Antibody Fv design against aldehyde-activating protein

The target is aldehyde-activating protein from Pasteurellaceae: MKGKCLCGLVSISIPENKNVHACHCGNCVRWSGSPLFSLSYQQKLDISGEDFIQCYQSSEWAERAFCKKCGTHLYYHLLGTNNYELSAGLFCSENEFTLEQEIYIDSKPSFYYLGNNVPKLTEKEFLKTLGLI

The starting Fv, numbered sequentially along each chain, is: VH: QVQLQESGPGLVKPSQTLSLTCSFSGFSLSISSMGAGWIRQPSGKGLEWLAHIRYNDITNYNPSLKSRLTISKDTSKNQVSLKITSVTAADTAVYFCAHAKKREVVYRYWGQGTLVTVSS VL: DIQMTQSTSSLSASVGDRVTITCRASQSTLIDANWYQQKPGKAVKLLIYYNSDLESGVPSRFSGSGSGTDYTLTISSLQQEDFATYFCQQAYKLRWTFGQGTKLEIK

Backbone model:
């Protein structure tokens, strides 16, 4: 499946993945203006238009990437790895997507709720599933 | 043809500052758009990472040595430098520079290394 | 910081052998291992990055994998030029750490 930024200068190709995660952490909400809806990906990215990608190192361990022409958010990248969280909005097949879980629910702003009936993990619960605690 | 060459003093007295320079050649891109690191290897021992400077000039240091280390770029000379203050015999090693492509943090090209001996 | 441990300091093998070199991380995290080859008088060479990605120009007989805290470099059919010291390395949170090295020697 192929995702593009708004202006089309950056495109990312991945195998079919329909499982979306929602992250409510402070950095994701501040960066996106909303929870970050993402597809997890653990392989080398197949990117066209890499020269138009700008990155911001948002923590000691992560970068957030966007198109430098149109500003479209592309991905969160765990530095030193092939672990990416791709913006789900890059891919035009949203009718095929399923929300799988919400994470950092303990950090979610109180003004919204998602209506999906899915697992809702706190920061500690999520980090435990990754073996980080 | 990508080449990295370390340059250093060879011999340094205890308590002095060790200065190392890495010269880059054969790159199609300026060093201002790529990352570099310094790694050392004491005789008969493994590799110890010292410092890294990213494409965007953010620096990272080995926390056990951080107070003594400074890494910098000189884009006009295509050079990356490392300073280590207050050296002791424990700083005797072969010093390598290494290159990271663009935004990557993987060391793809390494220099041959330069021996630095700390002795009175 | 995450320690990378190569418990085997040296390994003897013959040309044509399948060789596996192991590396263990001190914690189970989202770590990807990189693998380097060092020969006397030559520059250190990147072989594998992020567990399994083969560096350009590296022969396909080299492969890598990771599971839990265990990471491996495999040489499917050992060649004469493959006798060297091999290091694993990780860079999680921009803190590069190396294994101690495994020297691969002619049997």

All structures and binding effects described here are computed, not measured.

The first mutant has histidine in place of heavy-chain Arg54 and asparagine in place of light-chain Tyr50. The arginine forms a salt bridge with target Glu63, hydrogen-bonds to Gln57 and touches Leu79, while the tyrosine lies against the target's Gly80–Asn82 loop. The predicted interaction loses much of its strength against the starting design, which remains the baseline. The mutant cannot be placed reliably, and either shorter side chain could be responsible.

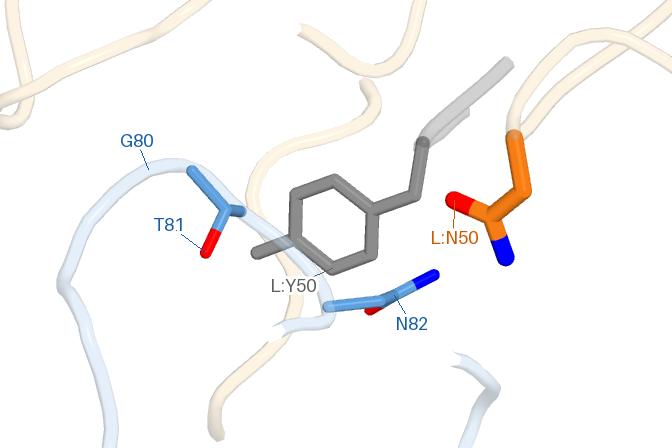
Asparagine in place of light-chain Tyr50 by target Gly80, Thr81 and Asn82, with the old side chain gray, the new orange and target residues blue. Throughout, dashed lines are the polar contacts of just the one model drawn; the text follows the consensus of the predictions, so the two can differ.

Next, histidine replaces heavy-chain Arg103, which pairs with target Glu50 and touches Ile53 and Cys55, and serine replaces light-chain Tyr50 on the target loop. With these in place, predicted binding falls. Histidine keeps only Cys55, and serine hydrogen-bonds to target Asn82 while light-chain Asp53 stops doing so. Losing the salt bridge or the ring's broad contact probably explains the drop.

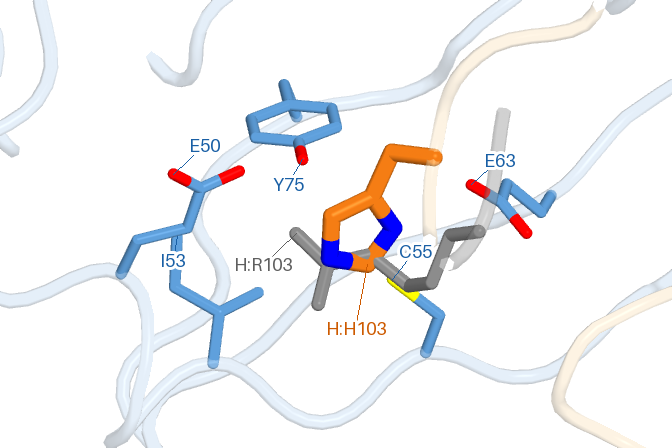
Histidine in place of heavy-chain Arg103, near target Glu50, Ile53 and Cys55.

Phenylalanine replaces heavy-chain Tyr55, which grazes target Cys55 and Glu63, and tryptophan replaces light-chain Tyr92, which rests on target Leu78. This mutant is expected to bind less avidly than the baseline. Its placement is uncertain, so crowding by the larger tryptophan is only a guess.

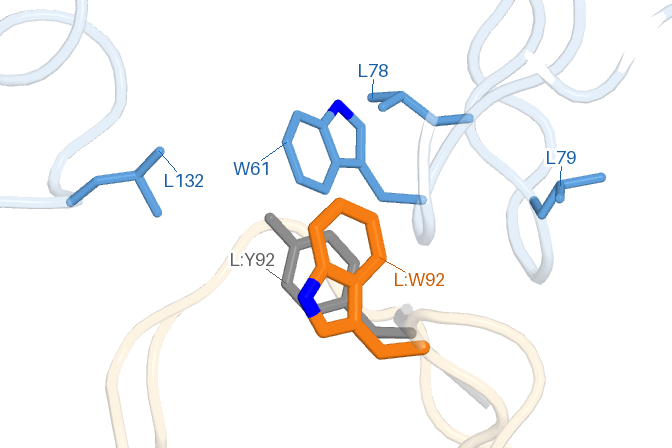
Tryptophan in place of light-chain Tyr92, near target Trp61, Leu78 and Leu79.

The light chain takes methionine in place of Tyr92 and histidine in place of Lys93, which touch target Leu78 and Trp61 respectively. The modelled interaction keeps about the same strength, and the baseline stands. Both contacts survive, methionine also reaches target Thr81, and light-chain Arg95 pairs with target Glu60. The replacements seem to do much the same job.

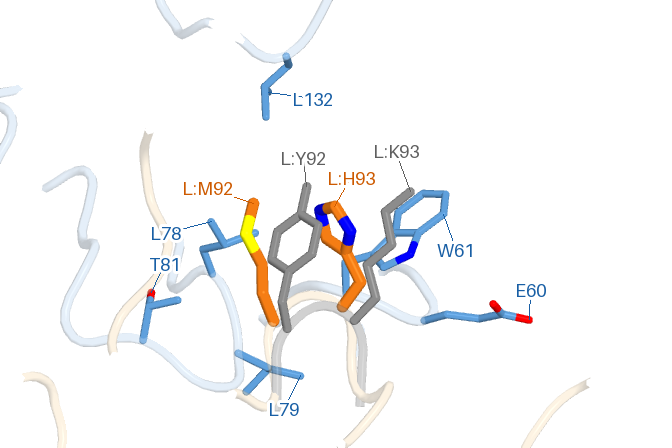
Methionine and histidine in place of light-chain Tyr92 and Lys93, near target Trp61, Leu78 and Thr81.

Aspartate replaces heavy-chain Ser33, which has no lasting target contact, and serine replaces light-chain Asp32, which touches target Thr81 and hydrogen-bonds to the Asn82 backbone. With this pair, predicted binding rises, and the mutant becomes the baseline. The new aspartate finds no steady partner, serine keeps only Thr81, and light-chain Tyr92 leaves target Leu78. These contacts do not explain the gain.

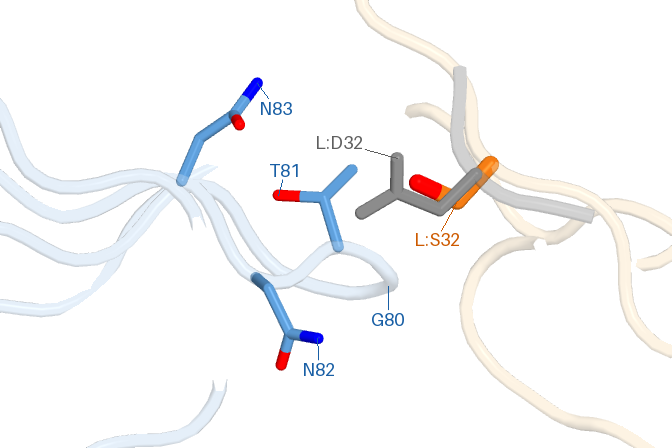
Serine in place of light-chain Asp32, near target Thr81 and Asn82.

The light chain now takes histidine in place of Ile31, which grazes target Thr81, and threonine in place of Ser32, which rests on it. The mutant is predicted to bind less avidly than the baseline. Histidine touches target Leu78 and hydrogen-bonds to the Leu79 backbone, while threonine keeps Thr81 and bonds to the Gly80 backbone. The new bonds may not repay the cost of stripping water from polar groups.

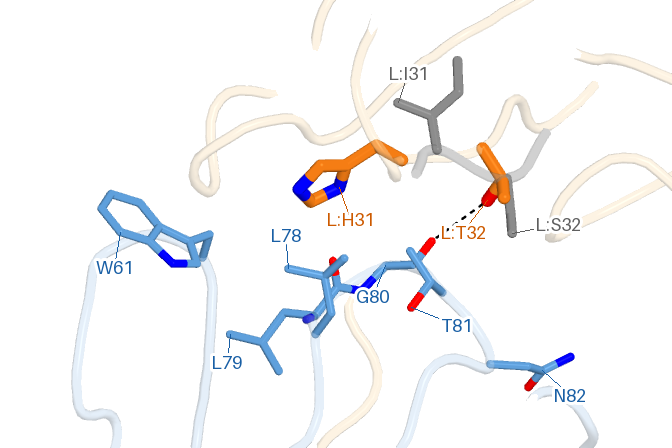
Histidine and threonine in place of light-chain Ile31 and Ser32, near target Leu78 through Asn82.

The heavy chain takes lysine in place of Arg54, the partner of target Gln57, Glu63 and Leu79, and glycine in place of Lys101, which has no stable contact. The computed interaction is far weaker than the baseline's, and no dependable pose emerges. Lysine keeps the charge but may miss arginine's hydrogen-bonding geometry, and glycine may loosen CDR-H3.

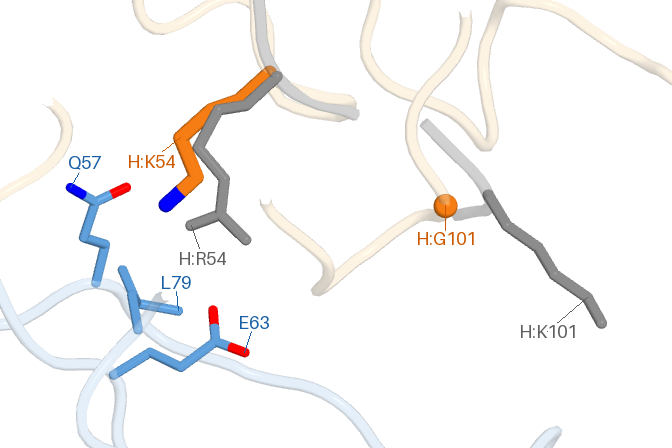
Lysine and glycine in place of heavy-chain Arg54 and Lys101, overlaid on the baseline pose with target Gln57, Glu63 and Leu79.

Arginine replaces heavy-chain Tyr55, at the fringe of target Cys55 and Glu63, and valine replaces light-chain Tyr50, on target Gly80–Asn82. With these swaps, modelled binding falls. Arginine finds no steady partner, and valine reaches only Asn82. The Fv shifts, gaining contacts along that loop but losing others, including heavy-chain Lys102's salt bridge to target Asp51. The Tyr50 ring may help set the orientation.

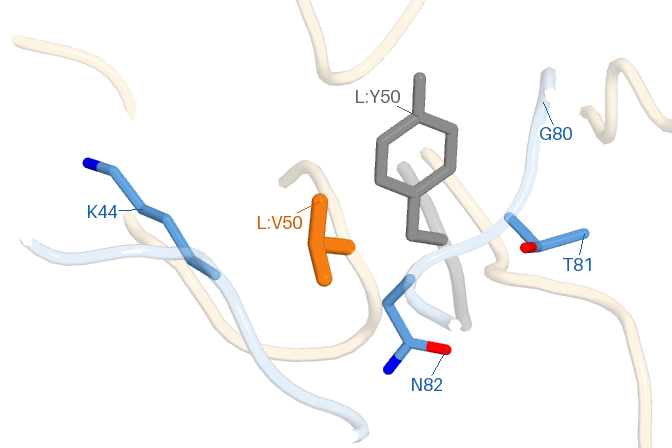
Valine in place of light-chain Tyr50, near target Lys44 and Gly80 through Asn82.

Alanine replaces heavy-chain Arg103, which engages target Glu50 and Cys55, and phenylalanine replaces light-chain Tyr50 on the target loop. This mutant is expected to bind far less avidly than the baseline. Its pose is unresolved. Since phenylalanine keeps the ring, removing the arginine is the likelier cause, though the missing hydroxyl may matter too.

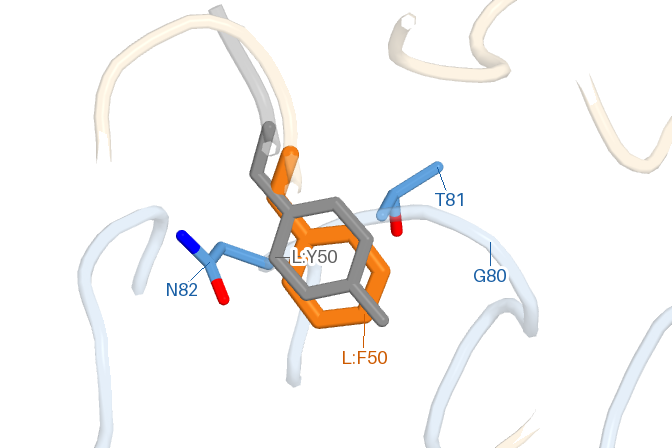
Phenylalanine in place of light-chain Tyr50, near target Gly80, Thr81 and Asn82.

The light chain takes aspartate in place of Ser32, which touches target Thr81, and threonine in place of Tyr92, now without a steady contact. The predicted interaction gains strength, and this mutant becomes the baseline. Aspartate restores the bond to the target Asn82 backbone, and threonine meets Thr81. Heavy-chain Asn56 bonds to target Gln57, and light-chain Gln27 and Thr29 engage target Leu132 and Leu130, though light-chain Asp53 loses its bond to Asn82. A smaller residue at 92 may let the Fv settle closer.

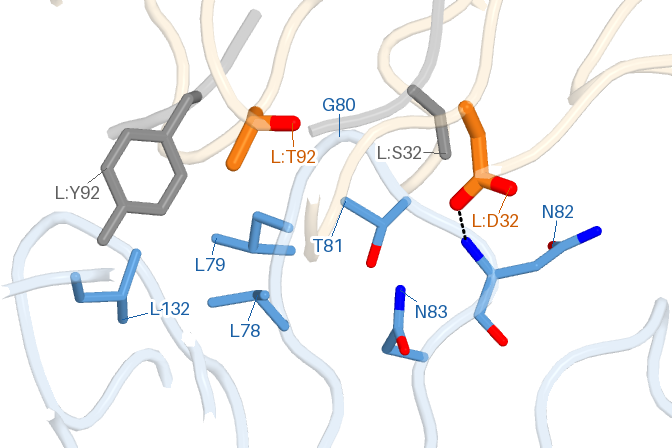
Aspartate and threonine in place of light-chain Ser32 and Tyr92, near target Leu78, Thr81 and Asn82.

Leucine replaces heavy-chain Ile58, which rests on target Gln57, and tyrosine replaces light-chain Asp32, which holds target Thr81 and the Asn82 backbone. With both in place, computed binding falls sharply. Leucine keeps Gln57, and tyrosine spans target Thr81–Asn83, bonding to Asn83 instead. The contacts just gained by heavy-chain Asn56 and light-chain Gln27 and Thr29 disappear, suggesting that the bulky ring props the interface open.

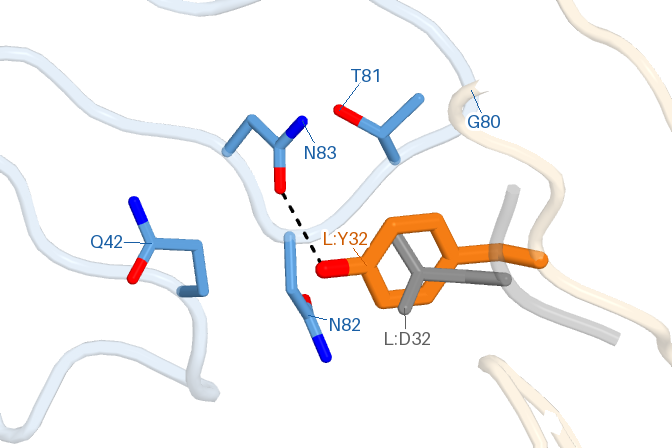
Tyrosine in place of light-chain Asp32, near target Thr81, Asn82 and Asn83.

Serine replaces heavy-chain Leu29 and valine replaces light-chain Ala33, neither of which steadily touches the target. The mutant is predicted to bind about as well as the baseline, which stands. Neither new residue engages the target. Light-chain Leu30 gains target Asn83 while light-chain Tyr49 loses its bond to target Lys44, changes that may cancel.

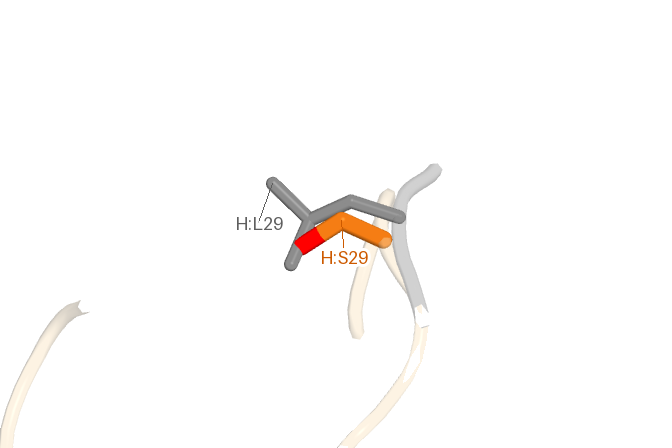
Serine in place of heavy-chain Leu29, with no target residue near enough to draw.

Valine again replaces the noncontacting light-chain Ala33, now with asparagine in place of light-chain Asp53, which skims target Lys44 and Asn82. The modelled interaction gains strength, and both swaps enter the baseline. Their own contacts are unchanged, but heavy-chain Arg54 settles against target Gln57 and light-chain Asp32 against Asn82. The benefit may be indirect, perhaps from shedding a negative charge.

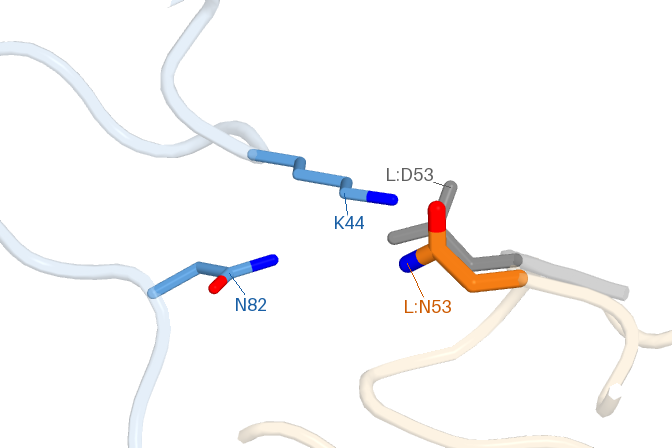
Asparagine in place of light-chain Asp53, near target Lys44 and Asn82.

Tyrosine replaces heavy-chain Val105, which brushes target Gly80, and leucine replaces light-chain Thr29, which touches target Leu130 and hydrogen-bonds to its backbone. With these in place, predicted binding falls steeply. Tyrosine meets target His77 and Gly80, and leucine meets target Trp61 and Leu132, but the Fv moves and heavy-chain Arg54 loses target Gln57 and Leu79. The added bulk probably displaces more valuable contacts.

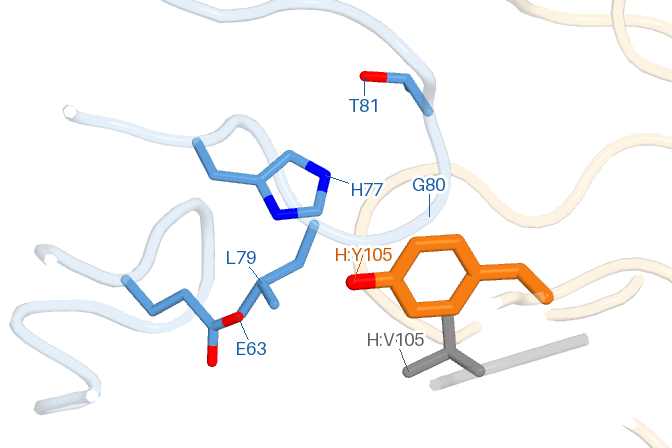
Tyrosine in place of heavy-chain Val105, near target His77, Leu79 and Gly80.

The heavy chain takes glutamate in place of Ile58, on target Gln57, and asparagine in place of Arg103, on target Glu50 and Cys55. This mutant is expected to bind far less avidly than the baseline. Glutamate keeps Gln57, while asparagine gives up both partners for a hydrogen bond to target Glu63. Both swaps make the Fv more negative, which probably suits this acidic patch poorly.

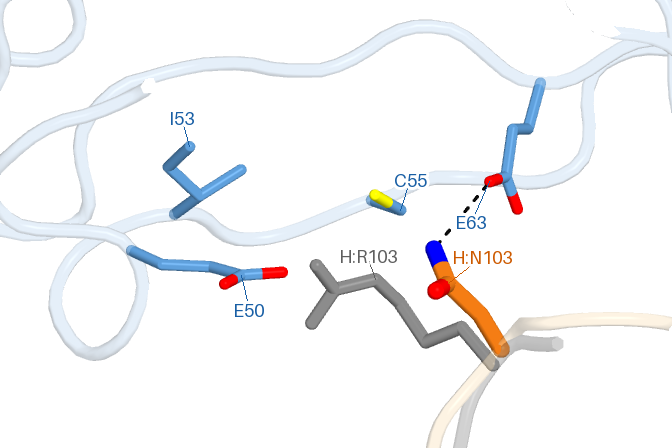
Asparagine in place of heavy-chain Arg103, near target Glu50, Cys55 and Glu63.

The heavy chain takes valine in place of Arg54, which engages target Gln57, Glu63 and Leu79, and serine in place of Ile58, also on Gln57. The predicted interaction loses much of its strength against the baseline. Neither new residue holds the target, probably for lack of reach. Heavy-chain Lys102 and Arg103 form new salt bridges to target Glu50 and Glu63, apparently without making up the loss.

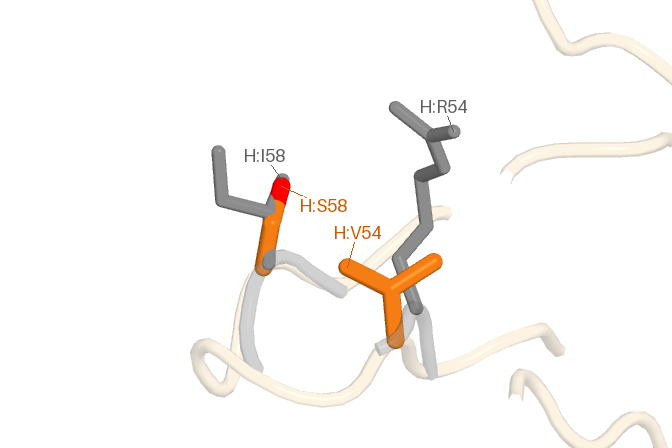
Valine and serine in place of heavy-chain Arg54 and Ile58, with the baseline overlaid on the new pose and no target residue near enough to draw.

The best design has aspartate in place of heavy-chain Ser33, and valine, asparagine and threonine in place of light-chain Ala33, Asp53 and Tyr92. It is predicted to bind far better than the start, with a confidently modelled interface.

Its sequence is: VH: QVQLQESGPGLVKPSQTLSLTCSFSGFSLSISDMGAGWIRQPSGKGLEWLAHIRYNDITNYNPSLKSRLTISKDTSKNQVSLKITSVTAADTAVYFCAHAKKREVVYRYWGQGTLVTVSS VL: DIQMTQSTSSLSASVGDRVTITCRASQSTLIDVNWYQQKPGKAVKLLIYYNSNLESGVPSRFSGSGSGTDYTLTISSLQQEDFATYFCQQATKLRWTFGQGTKLEIK

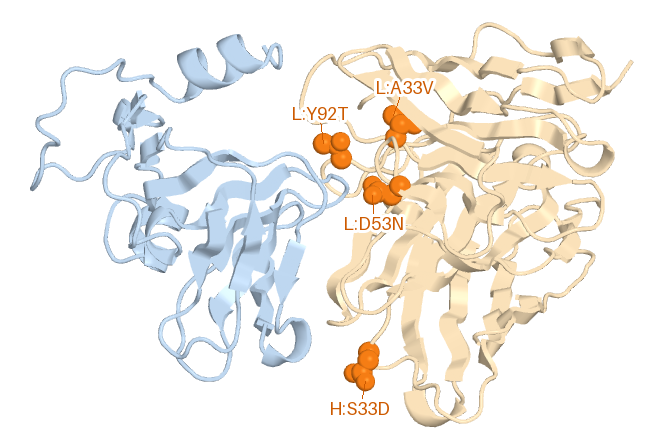
The final complex, with the target pale blue, the Fv pale orange and side chains that differ from the start as orange spheres.

The predictions favor long, positive side chains facing the target's acidic residues: heavy-chain Arg54 on Glu63, Gln57 and Leu79, and heavy-chain Arg103 on Glu50 and Cys55. Along the target's Gly80–Asn82 loop, they favor tyrosine at light-chain 50 and compact polar residues at light-chain 32 and 92, with aspartate and threonine the best pair tried. Hydrogen bonds from heavy-chain Asn56 and light-chain Thr29 and Tyr49 appear to support this core.

Every mutant replacing either arginine or light-chain Tyr50 is predicted to bind worse, even with a similar residue. Extra bulk at heavy-chain 105 or light-chain 29, 32 or 92 also looks best avoided, even where it adds contacts. Because the swaps come in pairs, each single-position preference remains an inference.